# Nanobody variants against a bacterial HNH nuclease domain protein

The target is a bacterial HNH nuclease domain-containing protein.

Target sequence: MSASKRRRVLDIIATDNTFERTDFRGREVWLGKCLHCNAHLMVDLNGDPISRATIEHIIPRTHGGTDALENLGLACARCNQGKGSRHDPRYNKDARAQELVARLQARRRERWRIPEAPDSED

Starting nanobody, numbered sequentially along the chain: EVQLVESGGGLVQAGGSLRLSCAASGSTIKDSIMRWYRQAPGKQRELVASIGPLGFTAYVDSVKGRFTISRDNAENTLYLQMNSLKPEDTAVYYCWDGKYLYGGPHYWGQGTQVTVSS

Predicted starting complex, target first:
Amino acid sequence: MSASKRRRVLDIIATDNTFERTDFRGREVWLGKCLHCNAHLMVDLNGDPISRATIEHIIPRTHGGTDALENLGLACARCNQGKGSRHDPRYNKDARAQELVARLQARRRERWRIPEAPDSED
Amino acid sequence: EVQLVESGGGLVQAGGSLRLSCAASGSTIKDSIMRWYRQAPGKQRELVASIGPLGFTAYVDSVKGRFTISRDNAENTLYLQMNSLKPEDTAVYYCWDGKYLYGGPHYWGQGTQVTVSS
Repeated sequence: MSASKRRRVLDIIATDNTFERTDFRGREVWLGKCLHCNAHLMVDLNGDPISRATIEHIIPRTHGGTDALENLGLACARCNQGKGSRHDPRYNKDARAQELVARLQARRRERWRIPEAPDSED
Repeated sequence: EVQLVESGGGLVQAGGSLRLSCAASGSTIKDSIMRWYRQAPGKQRELVASIGPLGFTAYVDSVKGRFTISRDNAENTLYLQMNSLKPEDTAVYYCWDGKYLYGGPHYWGQGTQVTVSS
């Protein structure tokens, strides 16, 4: 995983109140929840997923979504496997896609937190 | 070179209002996480408020309902509206700009003094 992608993962974690530091087999990790299904996700302190977690765009890029941190979350491998169907232009899918986006936006907003000073380089 | 310049501080009576501005130059703030910090004499610098690129805001409990963070991307400027000021709000207020929360770069303003008299 690229350094910029790891940094983005860490920024998502820092603004998601479901993620907390915990001990796993003698090392400290981030333990939190999939944005879609609430399954536990585990990420090391460098931003590399220990469990199969990926960056999820709440509004997909094909529907005008951006890389703004508020539009990003972490999803588990199972929820990521179903992700591709969100991009298909279909009649009933657009209505269901809008309902899913609204649910994920509400959840991202609910999880939103002020990170502690992430780096005191002052 | 990125520069952040705060203004709008001053002396105000308790119950009063001030509006702080942070003018950015050398980069655009539209994609940044922007934050206000404050540091009272003899205390550590503390986070006051944060606003993301899409407008998600968050506040520390002591200012919630009294302070409002906002941004004007066209003017490349961050604001803090401070209402119902208390002597406890007396501090130097700093603007902060970060594209990322971890691993920088992060930019700080020079600060503007706010003094609330009882």

All structures and binding effects described here are predicted by computation, not measured in a laboratory.

## Binder Leu54 and the CDR3 loop

The first variant has phenylalanine in place of Leu54, a binder CDR2 residue that packs against target Ala68 and Glu70 and hydrogen-bonds to Glu70 through its backbone. The predicted interface after this change is far less stable than that of the starting sequence, which remains the working design. No reliable binding pose emerges. A rigid ring may fit poorly where leucine sits.

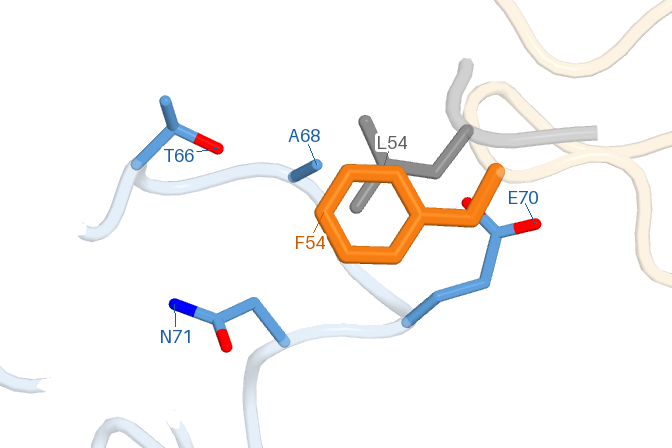
Phenylalanine in place of binder Leu54 near target Ala68 and Glu70, with the old side chain gray, the new one orange and target residues blue. Here and below, any dashes link polar atoms that lie close in one sampled model; the description keeps to bonds found in a majority of the models.

Next come isoleucine in place of Leu54 and leucine in place of Tyr102. The CDR3 tyrosine rests on target Leu10 and Ala14 and makes a backbone hydrogen bond to Asp11. Once both changes are introduced, the predicted interaction weakens sharply. The binder has no convincing placement, and the loss cannot be assigned to either change alone.

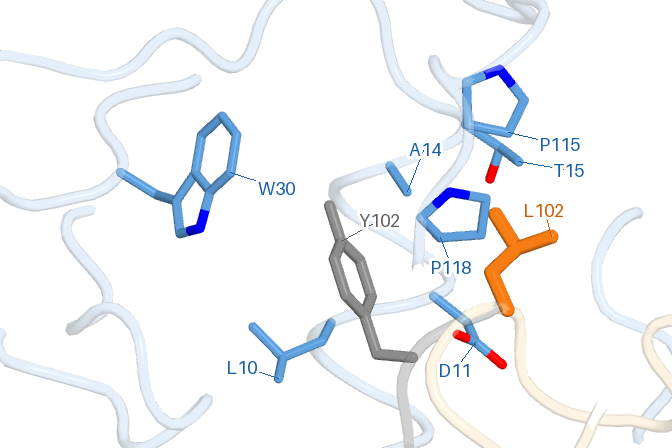
Leucine in place of binder Tyr102, laid onto the earlier design's pose near target Leu10, Asp11 and Ala14.

Serine in place of Gly104 alters a CDR3 residue that only grazes target Arg7. With this change, the modelled complex is weaker. Its pose is uncertain, and the loop may need a backbone shape that glycine adopts more easily.

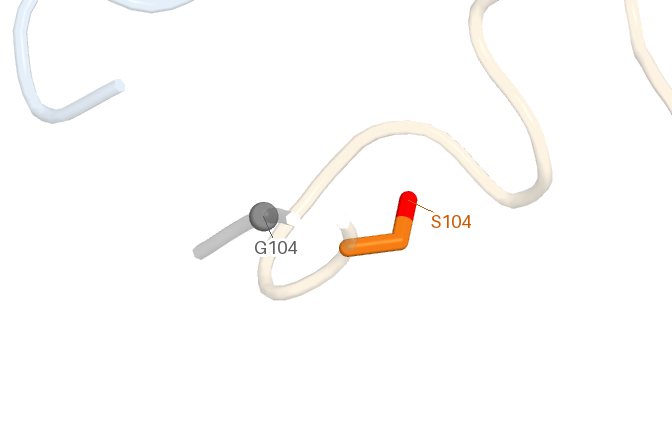
Serine in place of binder Gly104, with no target residue close enough to be drawn.

Isoleucine in place of Leu101 changes a CDR3 residue that packs on target Asp11 and Pro115 and forms a backbone hydrogen bond to Asp11. The predicted interface is far more stable, and this variant becomes the working design. Ile101 keeps both Asp11 contacts but loses Pro115 in this model. Binder Tyr102 takes over from Tyr100 against target Arg7, and binder Ala58 meets target Arg113. Isoleucine branches close to the backbone, which may steady the loop.

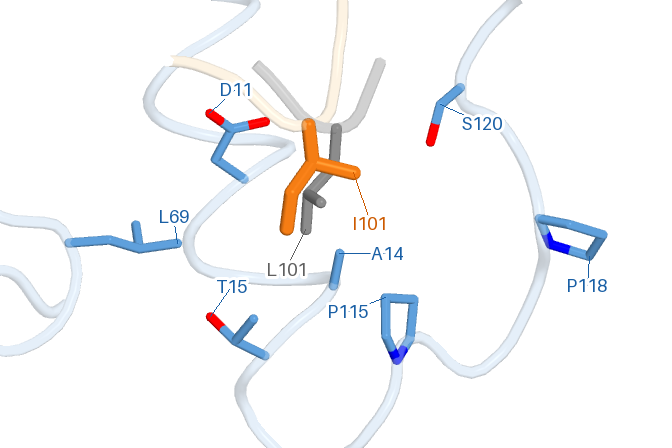
Isoleucine in place of binder Leu101 near target Asp11, Ala14 and Pro115.

## The loop glycines and their neighbours

One variant combines glutamate in place of Gly52 with arginine in place of Gly103. These glycines lightly brush target Glu70 and Arg7, respectively. Once the pair is introduced, the computed interaction weakens greatly. No dependable pose is found. Each change puts a charge near a like charge on the target, so repulsion or crowding at either site could be responsible.

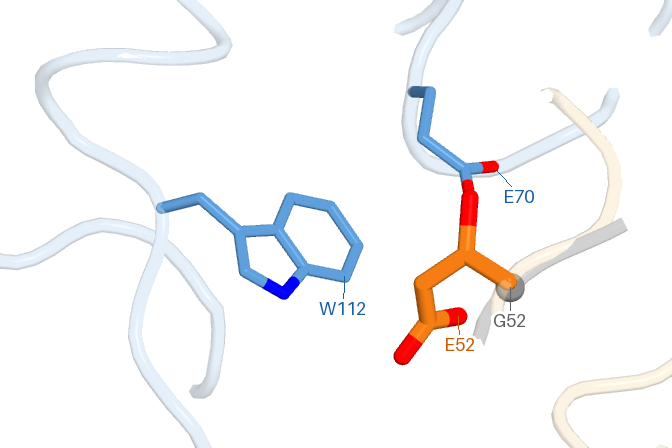
Glutamate in place of binder Gly52 near target Glu70 and Trp112.

Tyrosine in place of Leu54 revisits the contact with target Ala68 and Glu70. When it is introduced, the predicted complex is much weaker. Yet Tyr54 keeps the old contacts, hydrogen-bonds to target Thr66 and packs on Asn71, while binder Ile101 and Tyr102 reach target Leu69 and Ala14. These added contacts do not explain the result.

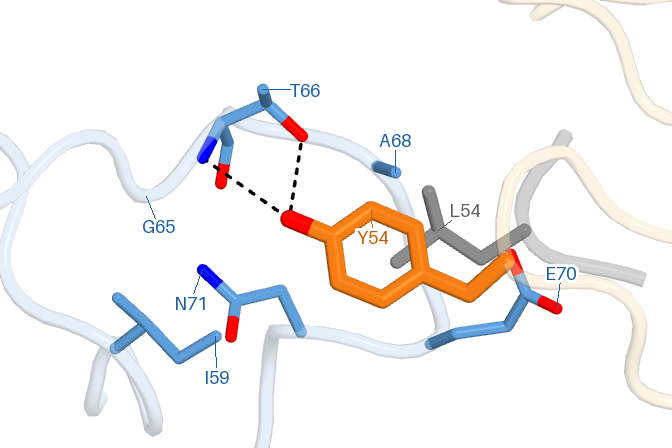
Tyrosine in place of binder Leu54 near target Thr66, Ala68, Glu70 and Asn71.

Asparagine in place of Gly103 adds a neutral side chain at the edge of target Arg7. The modelled interface is far less stable. Asn103 only skims target Arg7 and Asp122. Binder Tyr102 loses its packing on Arg7 and Asp11, although Tyr100 returns to Arg7 and Ile101 to Pro115. A side chain here may push the loop out of its preferred arrangement.

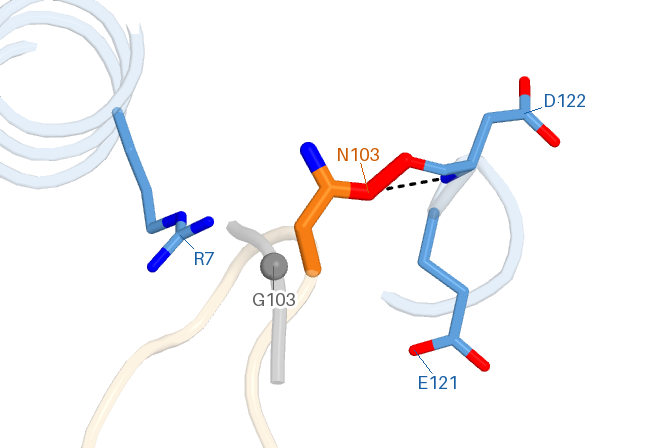
Asparagine in place of binder Gly103 near target Arg7, Glu121 and Asp122.

Leucine in place of Tyr100 replaces a CDR3 ring in marginal contact with target Asp11. Once it is introduced, the interaction is expected to weaken greatly. Leu100 stays at the fringe of target Arg8 and Asp11, while binder Ile33 and Ile101 gain packing on target Leu69 and Pro115. The contacts offer no clear cause, though the ring may support the loop itself.

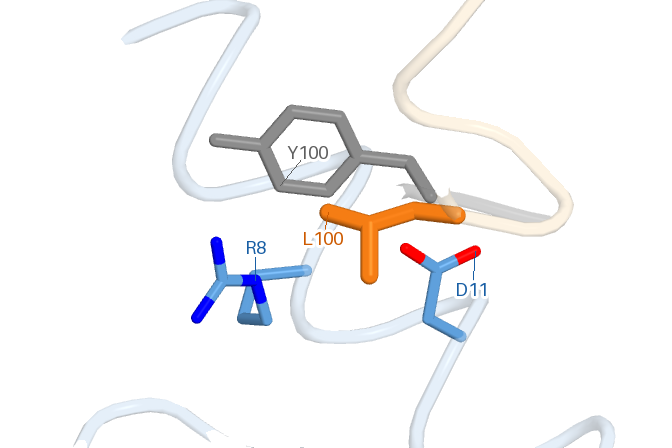
Leucine in place of binder Tyr100 near target Arg8 and Asp11.

## CDR2 around target Glu70

Lysine in place of Leu54 brings a positive charge to the residue lying on target Ala68 and Glu70. With it, the predicted complex is much weaker. No credible pose results, which suggests that a nearby acid cannot make up for losing leucine's compact hydrophobic shape.

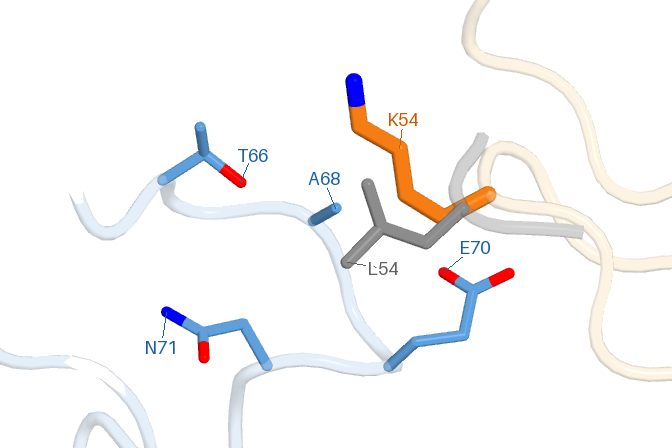
Lysine in place of binder Leu54 near target Ala68 and Glu70.

Tyrosine in place of Pro53 enlarges a residue that rests against target Ala68. The computed interface is far less stable. The binder's position is unresolved, perhaps because the large ring crowds this turn.

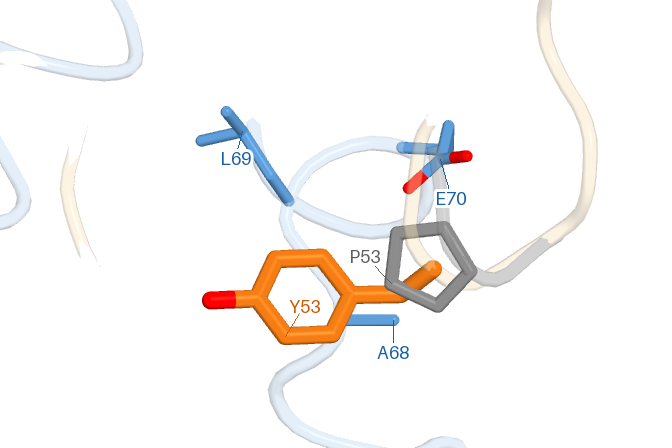
Tyrosine in place of binder Pro53 near target Ala68, Leu69 and Glu70.

Tryptophan in place of Phe56 alters a ring that packs on target Glu70, Arg108, Arg109 and Trp112, with a backbone hydrogen bond to Glu70. Once it is introduced, the predicted interaction strengthens, and Trp56 joins Ile101 in the working design. All those contacts persist, and binder Val60 now packs on target Ile114. The broader indole probably covers more of the arginine side chains and the target's tryptophan, both common partners for aromatic rings.

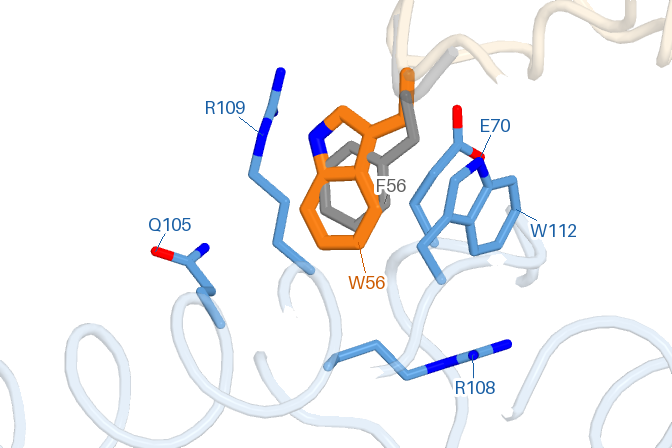
Tryptophan in place of binder Phe56 among target Glu70, Arg108, Arg109 and Trp112.

Threonine in place of Leu54 puts a short polar side chain at the contact with target Ala68 and Glu70. When it is introduced, the modelled complex is far weaker. There is no trustworthy pose. Since smaller, larger and charged replacements all fare badly, leucine's particular shape seems to matter.

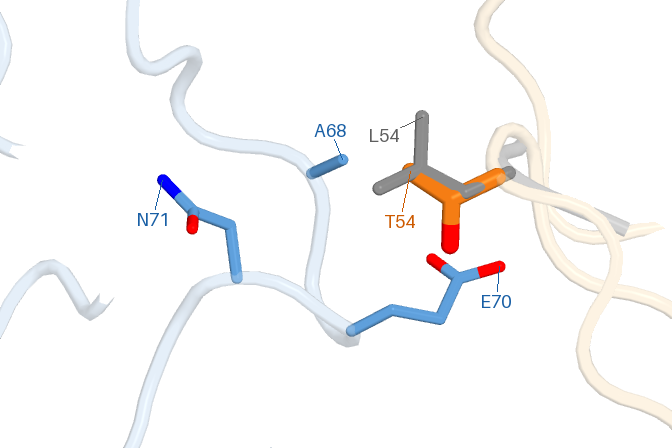
Threonine in place of binder Leu54, laid onto the earlier design's pose near target Ala68, Glu70 and Asn71.

Leucine in place of Gly55 adds bulk to a residue whose backbone hydrogen-bonds to target Glu70. The predicted interface is less stable. The bond survives, but the side chain finds no packing partner and may strain a turn suited to glycine.

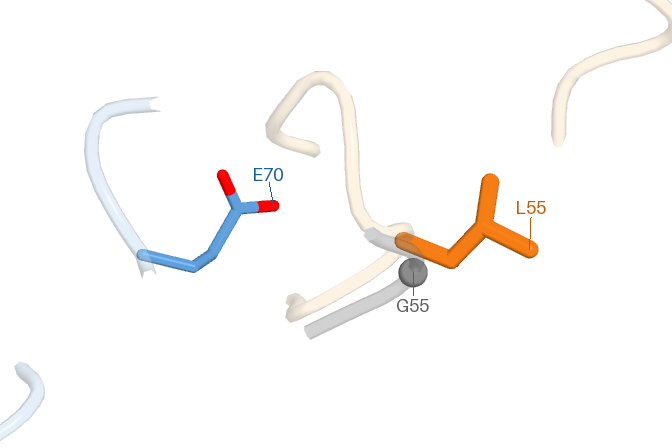
Leucine in place of binder Gly55 beside target Glu70.

## CDR3 and binder positions 33 and 53

Tyrosine in place of Ile101 changes a residue that, in the current model, packs on target Asp11 and Pro115 and keeps its backbone bond to Asp11. Once it is introduced, the computed interaction weakens sharply. No firm pose emerges, and the ring is possibly too large for the site.

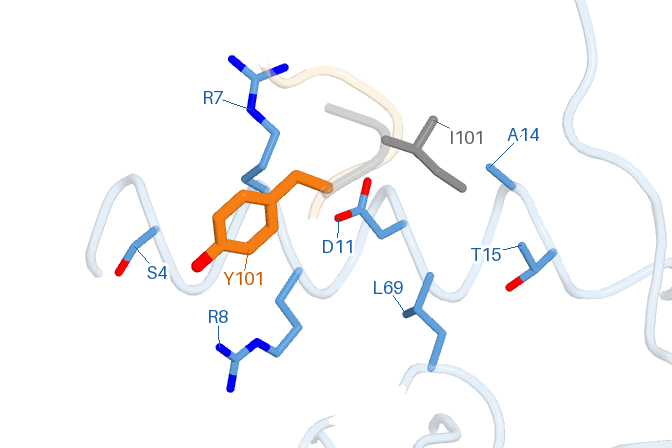
Tyrosine in place of binder Ile101 near target Arg7, Asp11 and Ala14.

Proline in place of Tyr100 removes a ring that just reaches target Arg8 and Asp11. With this change, the predicted complex is much weaker. Pro100 grazes target Arg7 and Asp11, while binder Ile33 and Tyr102 gain packing on target Trp112 and Ala14. As with leucine, the cost may lie in loop shape, since the contacts do not account for it.

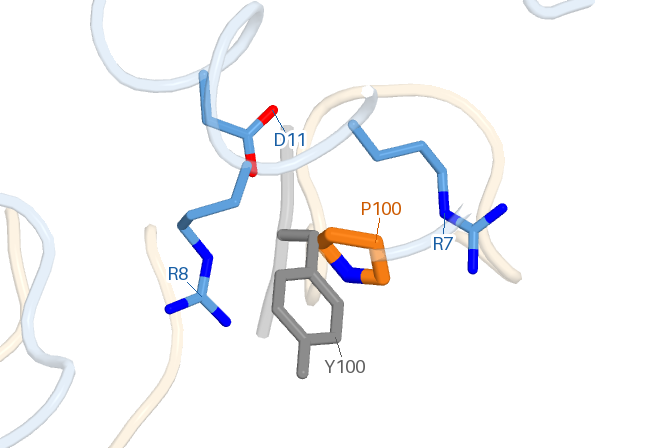
Proline in place of binder Tyr100 near target Arg7, Arg8 and Asp11.

Glycine in place of Pro53 removes the side chain lying against target Ala68. The modelled interface is far less stable. Gly53 gains a backbone hydrogen bond to target Glu70 and binder Ile33 meets target Leu69, but the Ala68 contact goes, as does binder Val60's packing on target Ile114. Glycine may leave the turn too flexible.

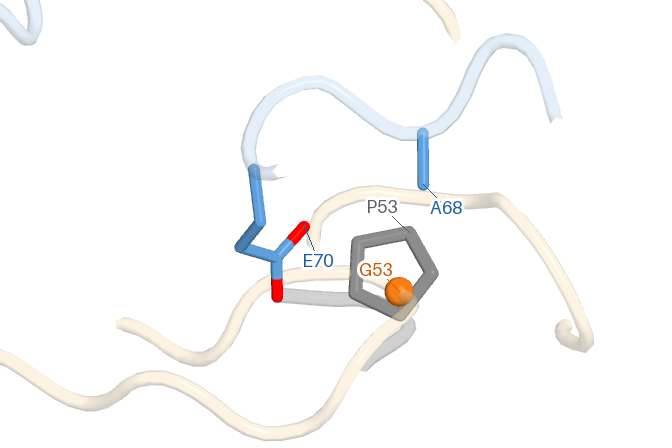
Glycine in place of binder Pro53 near target Ala68 and Glu70.

Another variant pairs methionine in place of Ile101 with serine in place of Tyr102. The old residues cover target Asp11, Pro115 and Leu10, and both make backbone bonds to Asp11. Once these changes are introduced, the predicted interaction weakens greatly. The pose is unreliable. Methionine's flexibility, the loss of the ring or both could be the cause.

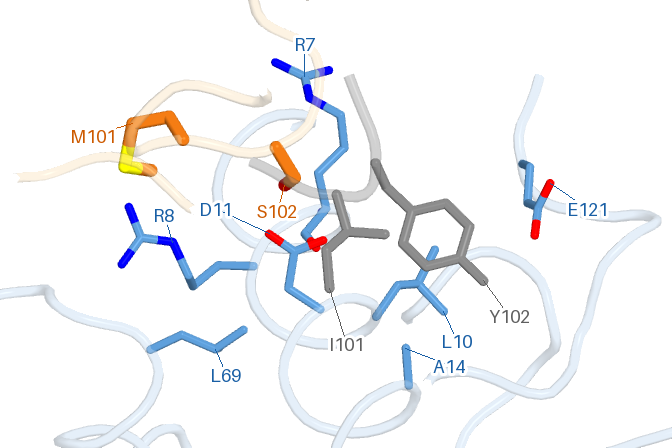
Methionine in place of binder Ile101 and serine in place of Tyr102, laid onto the earlier design's pose near target Leu10, Asp11 and Ala14.

Leucine in place of Tyr100 returns, now alongside Trp56, with the tyrosine at the margin of target Arg8 and Asp11. When it is introduced, the computed complex is again far weaker. Leu100 scarcely meets Asp11. Binder Ile33 gains target Leu69, but binder Pro53 and Ile101 lose their packing on target Ala68 and Asp11. This is consistent with the tyrosine helping to position its neighbours.

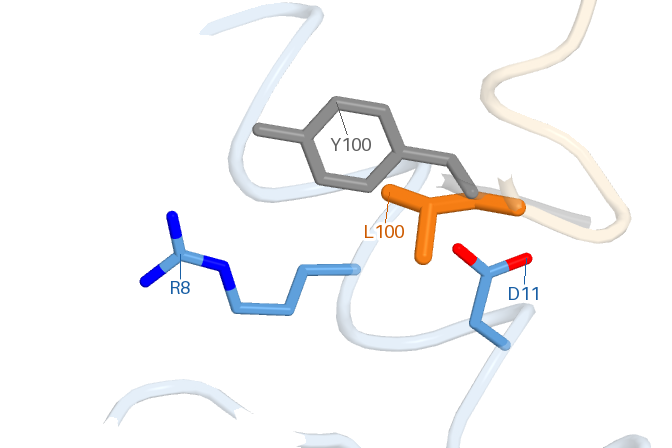
Leucine in place of binder Tyr100 beside target Arg8 and Asp11.

Leucine in place of Ile33 comes together with serine in place of Pro53. Ile33, in CDR1, brushes target Leu69, and Pro53 packs on target Ala68. The predicted interface is more stable, and both changes enter the working design. Leu33 lightly contacts target Leu69, Trp112 and Pro115, while Ser53 trades the Ala68 contact for a backbone hydrogen bond to Glu70. Binder Ile101 and Tyr102 gain target Ala14 and Pro118. Neither change can be credited alone, and Gly53 made the same bond yet fared badly.

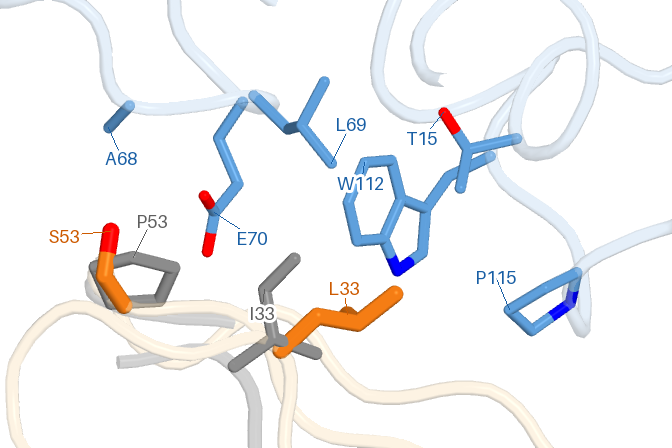
Serine in place of binder Pro53 and leucine in place of Ile33 near target Ala68, Leu69, Glu70 and Trp112.

## What the target wants from a binder

The best design overall carries Leu33, Ser53, Trp56 and Ile101. It is predicted to bind far better than the starting nanobody, with a confidently modelled interface.

Final sequence: EVQLVESGGGLVQAGGSLRLSCAASGSTIKDSLMRWYRQAPGKQRELVASIGSLGWTAYVDSVKGRFTISRDNAENTLYLQMNSLKPEDTAVYYCWDGKYIYGGPHYWGQGTQVTVSS

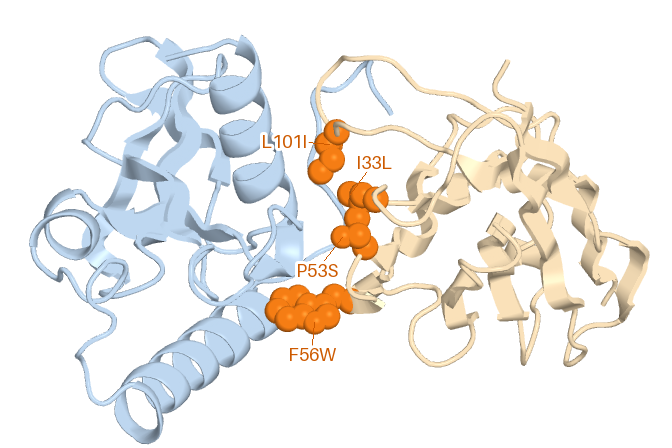
The whole final complex, with the target pale blue, the binder pale orange and side chains that differ from the start as orange spheres.

The predictions favor a CDR2 turn whose backbone, at binder positions 53 to 56, hydrogen-bonds to target Glu70. They prefer leucine at 54 against target Ala68, glycine at 55, and tryptophan at 56 against target Arg108, Arg109 and Trp112. Serine at 53 is supported only together with leucine at 33. Binder Leu47, Ser50, Ala58 and Val60, none of them varied, cover the target stretch from Arg113 to Pro115.

In CDR3, the predictions favor isoleucine at 101, with a backbone bond to target Asp11 and packing on Asp11, Ala14 and Pro115. Tyrosine is preferred at 100, near target Arg7. Tyr102 lies on target Leu10 and Pro118, though it was only ever replaced alongside another change.

The models argue against replacing Leu54 or Tyr100, putting tyrosine at 53 or 101, and using glycine alone at 53. They also disfavor the side chains tried at binder glycines 55, 103 and 104, and the paired charges at 52 and 103. Modest changes in shape at existing contacts give the predicted gains, while extra contacts alone do not ensure one.